A binder for this site on the quercetin dioxygenase-like cupin family protein of Granulicella arctica faced a problem of mixed chemistry. Hydrophobic side chains lay among polar groups across strands, loops and helices, and covering such a surface means replacing the hydrogen bonds that those groups otherwise make with water. All structures and binding outcomes described here came from computation, not experiment.

The target sequence was: MTVTFLQSRHETNGCLDAFEVTLPPHVGSLVPRFHRDYEETVLGIDGITTWTVEGRQIQVCPGEQLVIPPGALHAFINLHEQAARVLCIHTPGIIGPEYFDELALVMEADGPTDYAAVGAVMARYGIIPATF

The starting design, an 86-residue minibinder, was: MLNMSKEELKEFLKSLSEEEIDELLEEEAKELKKIGWTKENIKKIIKGQKEDIKEVQENGKLKEPILHNFPTPEAIKKLLEKKKKQ

Predicted starting complex, target first:
């Protein structure tokens, strides 16, 4: 999975984050999460991503969009054999590139990945996994 | 939330018998249904998860990002509880 920022809270004085995500085949996030402090708009660019939002399954094809309000539980995966690409827009800009930089540091640290630390990074940026 | 390191997860997955893999994925399918995945897409997800578990067992290769493609923490917890009863 790769993330490329087009605009962030830094360039937009906190108004938004806009970034592209590339999902390899069969990559996703199956455990639902919600965003505490921002709305996410997902715009399909290439390939197809498959989502659940509040228990309803939705596909996002190129040119289609999906709006995920704050507090809405969602999960996603690329179920296809081609990479998928989406544009994500967060309003307001809460996470910035800093979220992904912190996450990468935890994932790239020498030795085993500390999943408690991953959860802590997510929580600091208002990305809250569902409790079952 | 499941609190396992990457190496602990690898060792857990490597320890599973064929029967335990099937039991884990049965619990996973129930959790995926609660999340809102359709029966058709659950089959695709489960097939991919089984292939990924086998890759870990055969080659020790855990795909990235590891948080997103593995059975849910609830499915893993339920398998672990069942193993304690044995």
């Amino acid at each position: 999975m790769t993330v490329t920022f087009l605009q962030s809270r830094h360039e937009t004085n906190g108004c938004l984050d806009a970034f592209e995500v590339t999902l390899p085949p069969h990559v996703g996030s199956l455990v639902p999460r919600f965003h505490r402090d921002y709305e996410e708009t997902v715009l399909g660019i290439d390939g197809i991503t498959t989502w659940t939002v509040e228990g309803r399954q939705i596909q996002v094809c190129p040119g289609e969009q999906l709006v995920i309000p704050p507090g809405a539980l969602h999960a996603f995966i690329n179920l296809h054999e081609q990479a998928a690409r989406v544009l994500c827009i967060h309003t307001p800009g809460i996470i910035g590139p800093e979220y992904f930089d912190e996450l990468a540091l935890v994932m790239e640290a020498d030795g085993p990945t500390d999943y408690a630390a991953v959860g802590a990074v997510m929580a600091r940026y208002g990305i809250i996994p569902a409790t079952f | 939330m499941l609190n396992m390191s990457k190496e602990e997860l690898k060792e857990f997955l490597k320890s599973l018998s064929e029967e335990e893999i099937d039991e884990l994925l049965e619990e996973e399918a129930k959790e995926l249904k609660k999340i809102g995945w359709t029966k058709e897409n659950i089959k695709k997800i489960i097939k991919g998860q089984k292939e990924d578990i086998k890759e870990v067992q055969e080659n020790g290769k855990l795909k990235e990002p590891i948080l997103h493609n593995f059975p849910t923490p609830e499915a893993i917890k339920k398998l672990l509880e069942k193993k304690k009863k044995q």

Each round mutated the best design so far, called the reference, and a variant replaced it only if predicted to bind more tightly.

Round 1 changed leucine 32 to asparagine in the binder's second helix, and the variant was predicted to bind much more weakly. Leu32 had rested against target Leu30, whereas the variant could not be placed reliably on the target. A polar amide was probably a poor partner for that hydrocarbon side chain.

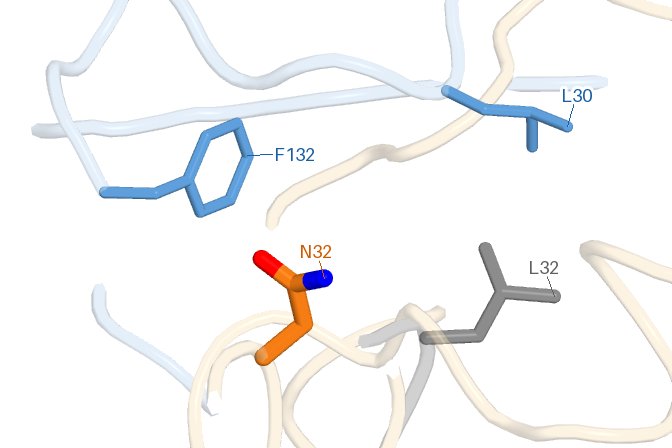
Leucine 32 (gray) to asparagine (orange), overlaid on the reference pose, with target Leu30 and Phe132 in blue. In every panel, a dashed line is a polar contact in that particular model; only those that persist from model to model count as bonds in the text.

In round 2, mutating tryptophan 37 to isoleucine gave a design predicted to bind more weakly. From the loop between the second and third helices, Trp37 had spread across target Leu30, Thr52, Gln57, Ala75, Phe76 and Ile77. No dependable binding mode emerged with isoleucine, which remained hydrophobic but may have been too short to cover this patch as a flat ring could.

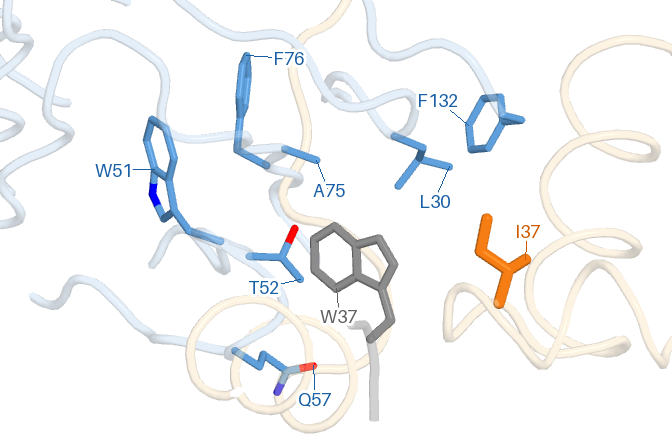
Tryptophan 37 to isoleucine, overlaid on the reference pose near target Leu30, Thr52, Gln57 and Phe76.

Round 3 combined asparagine 3 to tyrosine, glutamate 28 to leucine and tryptophan 37 to histidine. This design was predicted to bind far more weakly, and its position on the target was uncertain. In the reference, Asn3 in the N-terminal loop had no consistent partner, and Glu28 in the second helix only grazed target Leu30. The smaller, more polar ring at position 37 was therefore the likeliest cause, although its effect was not isolated.

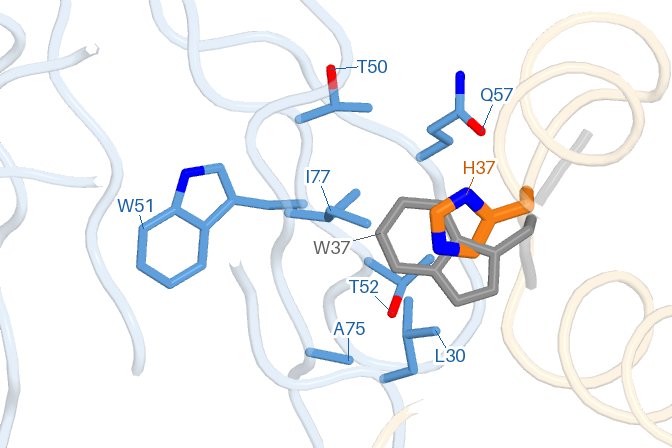
Tryptophan 37 to histidine, superimposed on the reference pose beside target Leu30, Thr50, Thr52 and Ile77.

Round 4 joined tryptophan 37 to histidine with histidine 68 to isoleucine and asparagine 69 to aspartate, and it too was predicted to bind much more weakly. His68, in the fourth helix, had lightly touched target Gly28 and Leu30, while Asn69 in the following loop had hydrogen-bonded to the backbone of target His26. The variant gave no reliable complex. Aspartate lacks the hydrogen-bond donor of asparagine, which could have added to any penalty at position 37, but the three effects could not be separated.

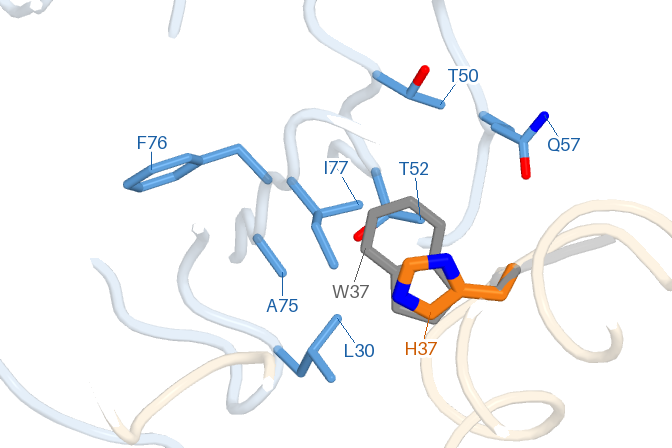
Tryptophan 37 to histidine, overlaid on the reference pose among target Leu30, Ala75, Phe76 and Ile77.

With tryptophan 37 to asparagine alone, the round 5 variant was predicted to bind far more weakly. The broad contact with target Leu30 and the nearby strands gave way to an uncertain placement. Asparagine cost more than the similarly sized isoleucine, suggesting that this patch needed a nonpolar partner.

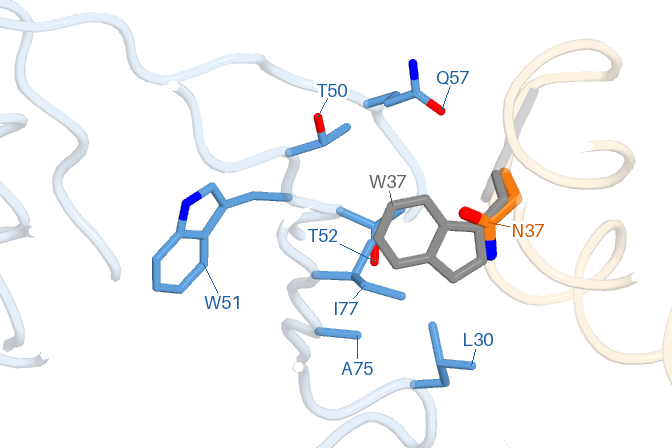
Tryptophan 37 to asparagine, superimposed on the reference pose near target Leu30, Thr52, Gln57 and Ile77.

Round 6 changed tryptophan 37 to phenylalanine, and the design was predicted to bind much more tightly. Phe37 retained target Leu30, Thr52 and Ile77 as partners, added Thr50, and gave up Gln57, Ala75 and Phe76. Binder Ile35 left target Phe132 and settled against target Thr52, forming a hydrogen bond to it through its own backbone. Binder Pro73 also reached target Val31, while binder Ile45 loosened from target Leu30. A compact, wholly nonpolar ring apparently suited the patch better than the bulkier indole and let the neighboring backbone approach the strand. This variant became the reference.

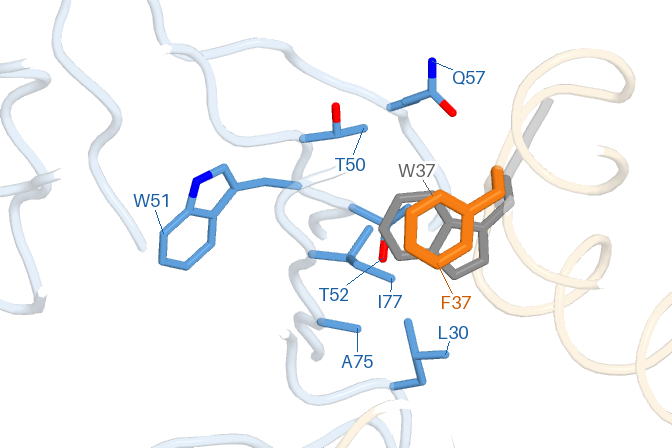
Tryptophan 37 to phenylalanine, with target Leu30, Thr50, Thr52 and Ile77.

Mutating leucine 67 to lysine in round 7 left the binder predicted to bind much more weakly. Leu67, in the fourth helix, had only brushed target Gly28, yet the variant had no well-defined binding mode. So light a contact did not explain the loss, though a charge may have been costly near the target's hydrophobic side chains.

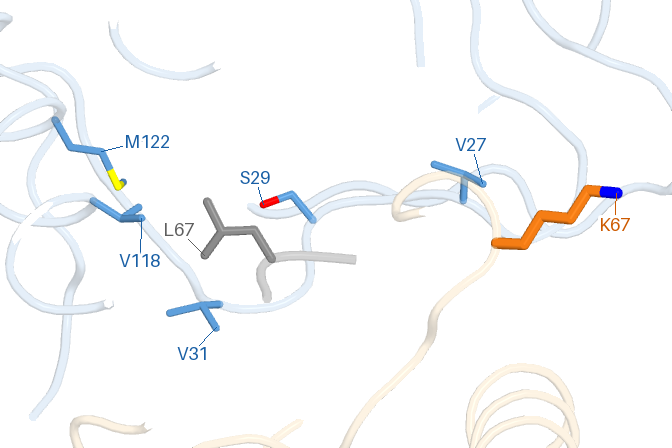
Leucine 67 to lysine, overlaid on the reference pose with target Val27, Val31, Val118 and Met122.

Round 8 tested serine 5 to threonine in the N-terminal loop, and predicted binding was essentially unchanged. Both residues lay against target Pro112, so the extra methyl group found no new partner. The reference was retained.

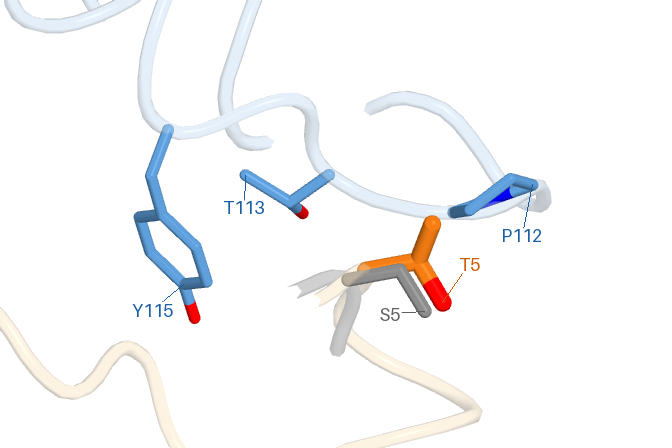
Serine 5 to threonine, with target Pro112, Thr113 and Tyr115.

In round 9, glutamine 49 to phenylalanine yielded a design predicted to bind about as tightly as the reference. The ring turned a glancing contact between the third helix and target Leu30 into firmer packing, but binder Lys6 lost its packing with target Thr113, as did binder Pro73 with target Val31. These changes may have cancelled out, and the mutation was not kept.

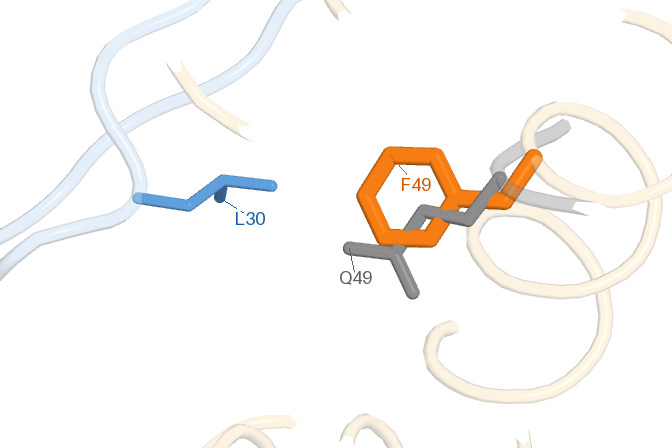
Glutamine 49 to phenylalanine, beside target Leu30.

Round 10 mutated lysine 6 to arginine in the first helix, with little effect on predicted binding. Arginine preserved the positive charge and the packing against target Thr113, and it added a hydrogen bond between their backbones. That bond brought no evident advantage, so lysine stayed.

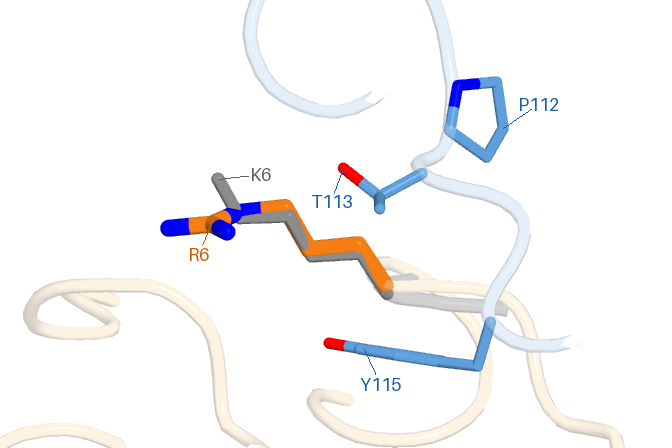
Lysine 6 to arginine, near target Pro112, Thr113 and Tyr115.

The round 11 variant, isoleucine 45 to phenylalanine, was predicted to bind far more weakly. From the third helix, Ile45 had just reached target Leu30, Ile77 and Leu79, and no trustworthy complex was obtained after its replacement. Binder Phe37 already lay against two of those residues, so a second ring may have crowded the patch.

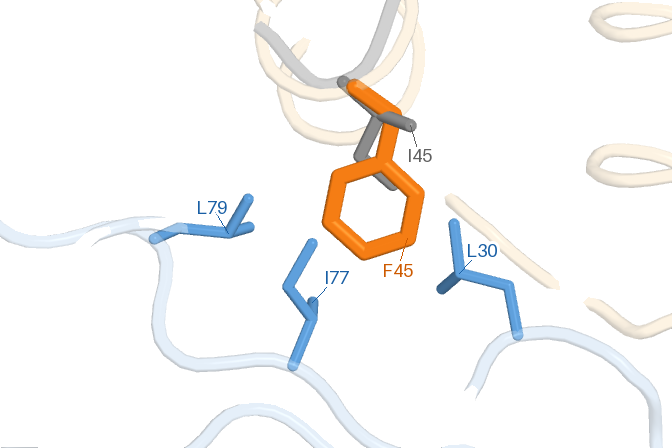
Isoleucine 45 to phenylalanine, overlaid on the reference pose with target Leu30, Ile77 and Leu79.

Round 12 introduced leucine 2 to phenylalanine, methionine 4 to phenylalanine and leucine 32 to isoleucine. The result was predicted to bind much more weakly, and the binder shifted on the target. Position 2 lost a faint contact with target Phe132, and position 4, previously skimming target Thr113 and Tyr115, skimmed only Tyr115. Ile32 did not maintain leucine's packing against target Leu30. This echoed round 1, although the two new rings could also have caused the shift.

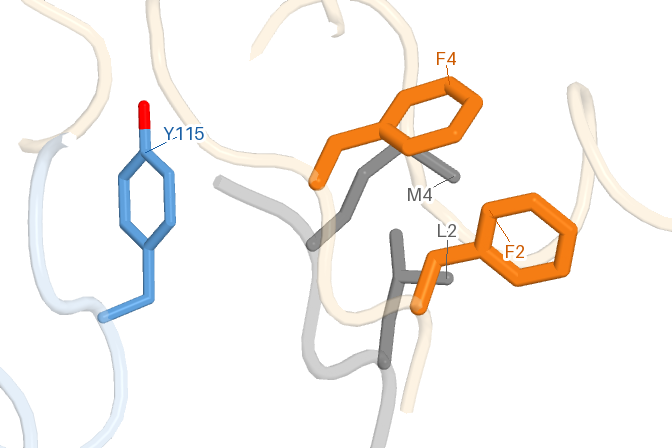
Methionine 4 to phenylalanine and leucine 2 to phenylalanine, with target Tyr115.

After methionine 4 to isoleucine in round 13, the binder was predicted to bind about as before. Marginal contacts with target Thr113 and Tyr115 were replaced by a main-chain hydrogen bond with Tyr115. As in round 10, an added backbone bond was not enough to displace the reference.

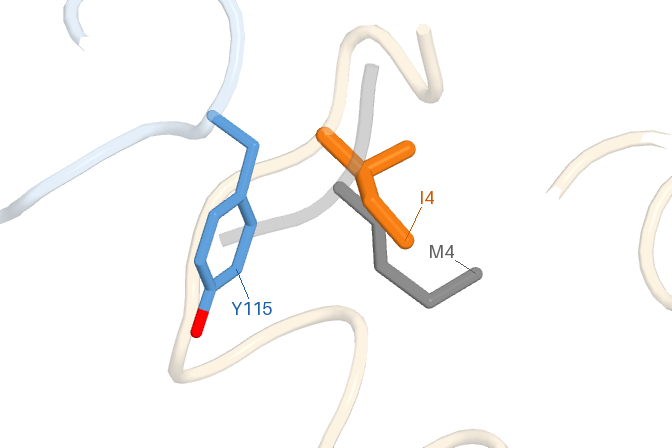
Methionine 4 to isoleucine, beside target Tyr115.

Round 14 combined serine 5 to threonine, lysine 63 to threonine and phenylalanine 70 to proline, all in loops, and the design was predicted to bind more tightly. Position 5 moved from target Pro112 to Asp114, while position 63 had no lasting contact before or after. Pro70 lay against target Tyr115, whereas Phe70 had lacked a regular partner. The same tyrosine gained packing from binder Leu2 and a backbone hydrogen bond with binder Met4. Elsewhere, binder Glu64 hydrogen-bonded to the backbone of target Met1, and binder Pro73 left target Val31.

Proline restricts a loop and packs well against aromatic rings, making it a plausible contributor. Threonine 5 alone had been neutral in round 8, but no single mutation could be credited with the gain. All three joined Phe37 in the new reference.

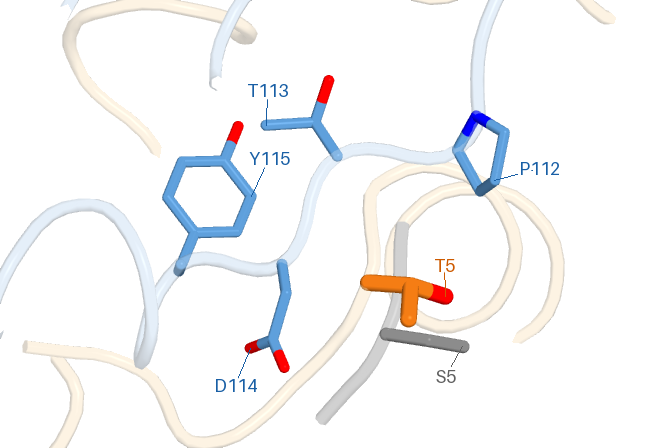
Serine 5 to threonine, with target Pro112, Thr113, Asp114 and Tyr115.

In round 15, leucine 32 to phenylalanine produced a variant predicted to bind far more weakly. Leucine had again been seated against target Leu30, and the ring left the binder without a clear placement. Taken with the asparagine and isoleucine variants, this suggested that shape mattered here as well as hydrophobicity.

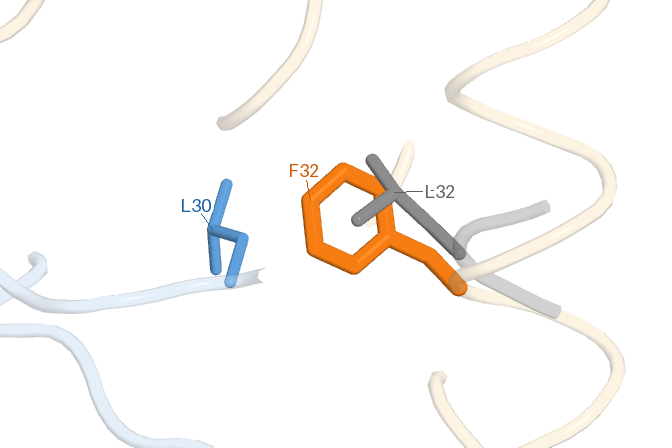
Leucine 32 to phenylalanine, superimposed on the reference pose beside target Leu30.

Round 16 changed lysine 6 to valine, leucine 9 to threonine and proline 65 to glutamate, and the design was predicted to bind much more weakly. In the current reference, Lys6 hydrogen-bonded to the backbones of target Glu108 and Gly111 and to target Thr113, whereas valine kept only the packing against Thr113. Further along the first helix, Thr9 scarcely reached target Tyr115, against which leucine had rested. In the fourth helix, Glu65 retained proline's contact with target His26 but lost Val27. Valine's inability to replace the long, hydrogen-bonding lysine probably mattered, though any of these losses could have contributed.

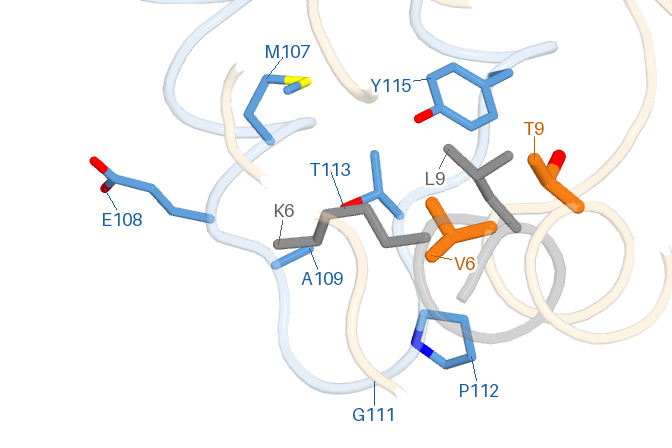
Lysine 6 to valine and leucine 9 to threonine, with target Glu108, Gly111, Thr113 and Tyr115.

Round 17 mutated asparagine 41 to threonine in the third helix, and predicted binding stayed about level. Like asparagine, threonine hydrogen-bonded to target Gln57 and sat against Gln57 and Leu79. Binder Phe37 exchanged target Ile77 for Gln57, while the Ile35 backbone bond to target Thr52 and a bond from binder Thr38 to target Gln57 disappeared. Either small polar residue seemed adequate, and the mutation was not carried forward.

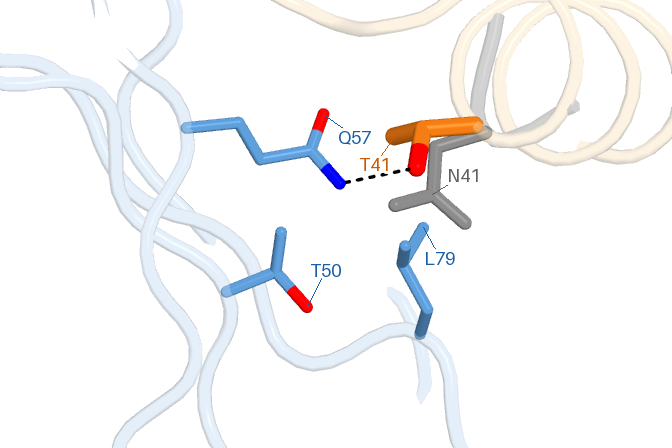
Asparagine 41 to threonine, near target Thr50, Gln57 and Leu79.

The best design overall came from round 14 and carried tryptophan 37 to phenylalanine, serine 5 to threonine, lysine 63 to threonine and phenylalanine 70 to proline. It was predicted to bind much more tightly than the starting design, with a confidently modelled interface.

Its sequence was: MLNMTKEELKEFLKSLSEEEIDELLEEEAKELKKIGFTKENIKKIIKGQKEDIKEVQENGKLTEPILHNPPTPEAIKKLLEKKKKQ

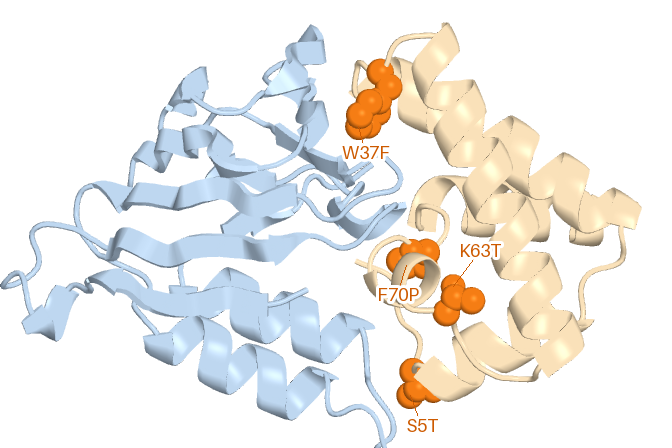
The whole final complex, with the target in pale blue, the binder in pale orange and side chains that differ from the start as orange spheres.

The predictions favored a closely fitted nonpolar surface over target Leu30, Thr50, Thr52 and Ile77. Among the residues tried, the binder did best with phenylalanine at 37, leucine at 32 and isoleucine at 45. Beside them, binder Thr38 and a small polar residue at 41 supplied hydrogen bonds to target Gln57. A second area centered on target Tyr115, which was met by the nonpolar binder residues Leu2, Leu9 and Pro70, while a long basic residue at 6 engaged the adjacent target loop. Binder Pro65 and Asn69 contacted the strand around target His26, and binder Leu67 lay against target Met107. Support for positions 2, 9, 65, 69 and 70 came only from contacts and combined mutations. The predictions disfavored polar or nonaromatic replacements at 37, changes of shape or polarity at 32, an aromatic ring at 45 and a positive charge at 67.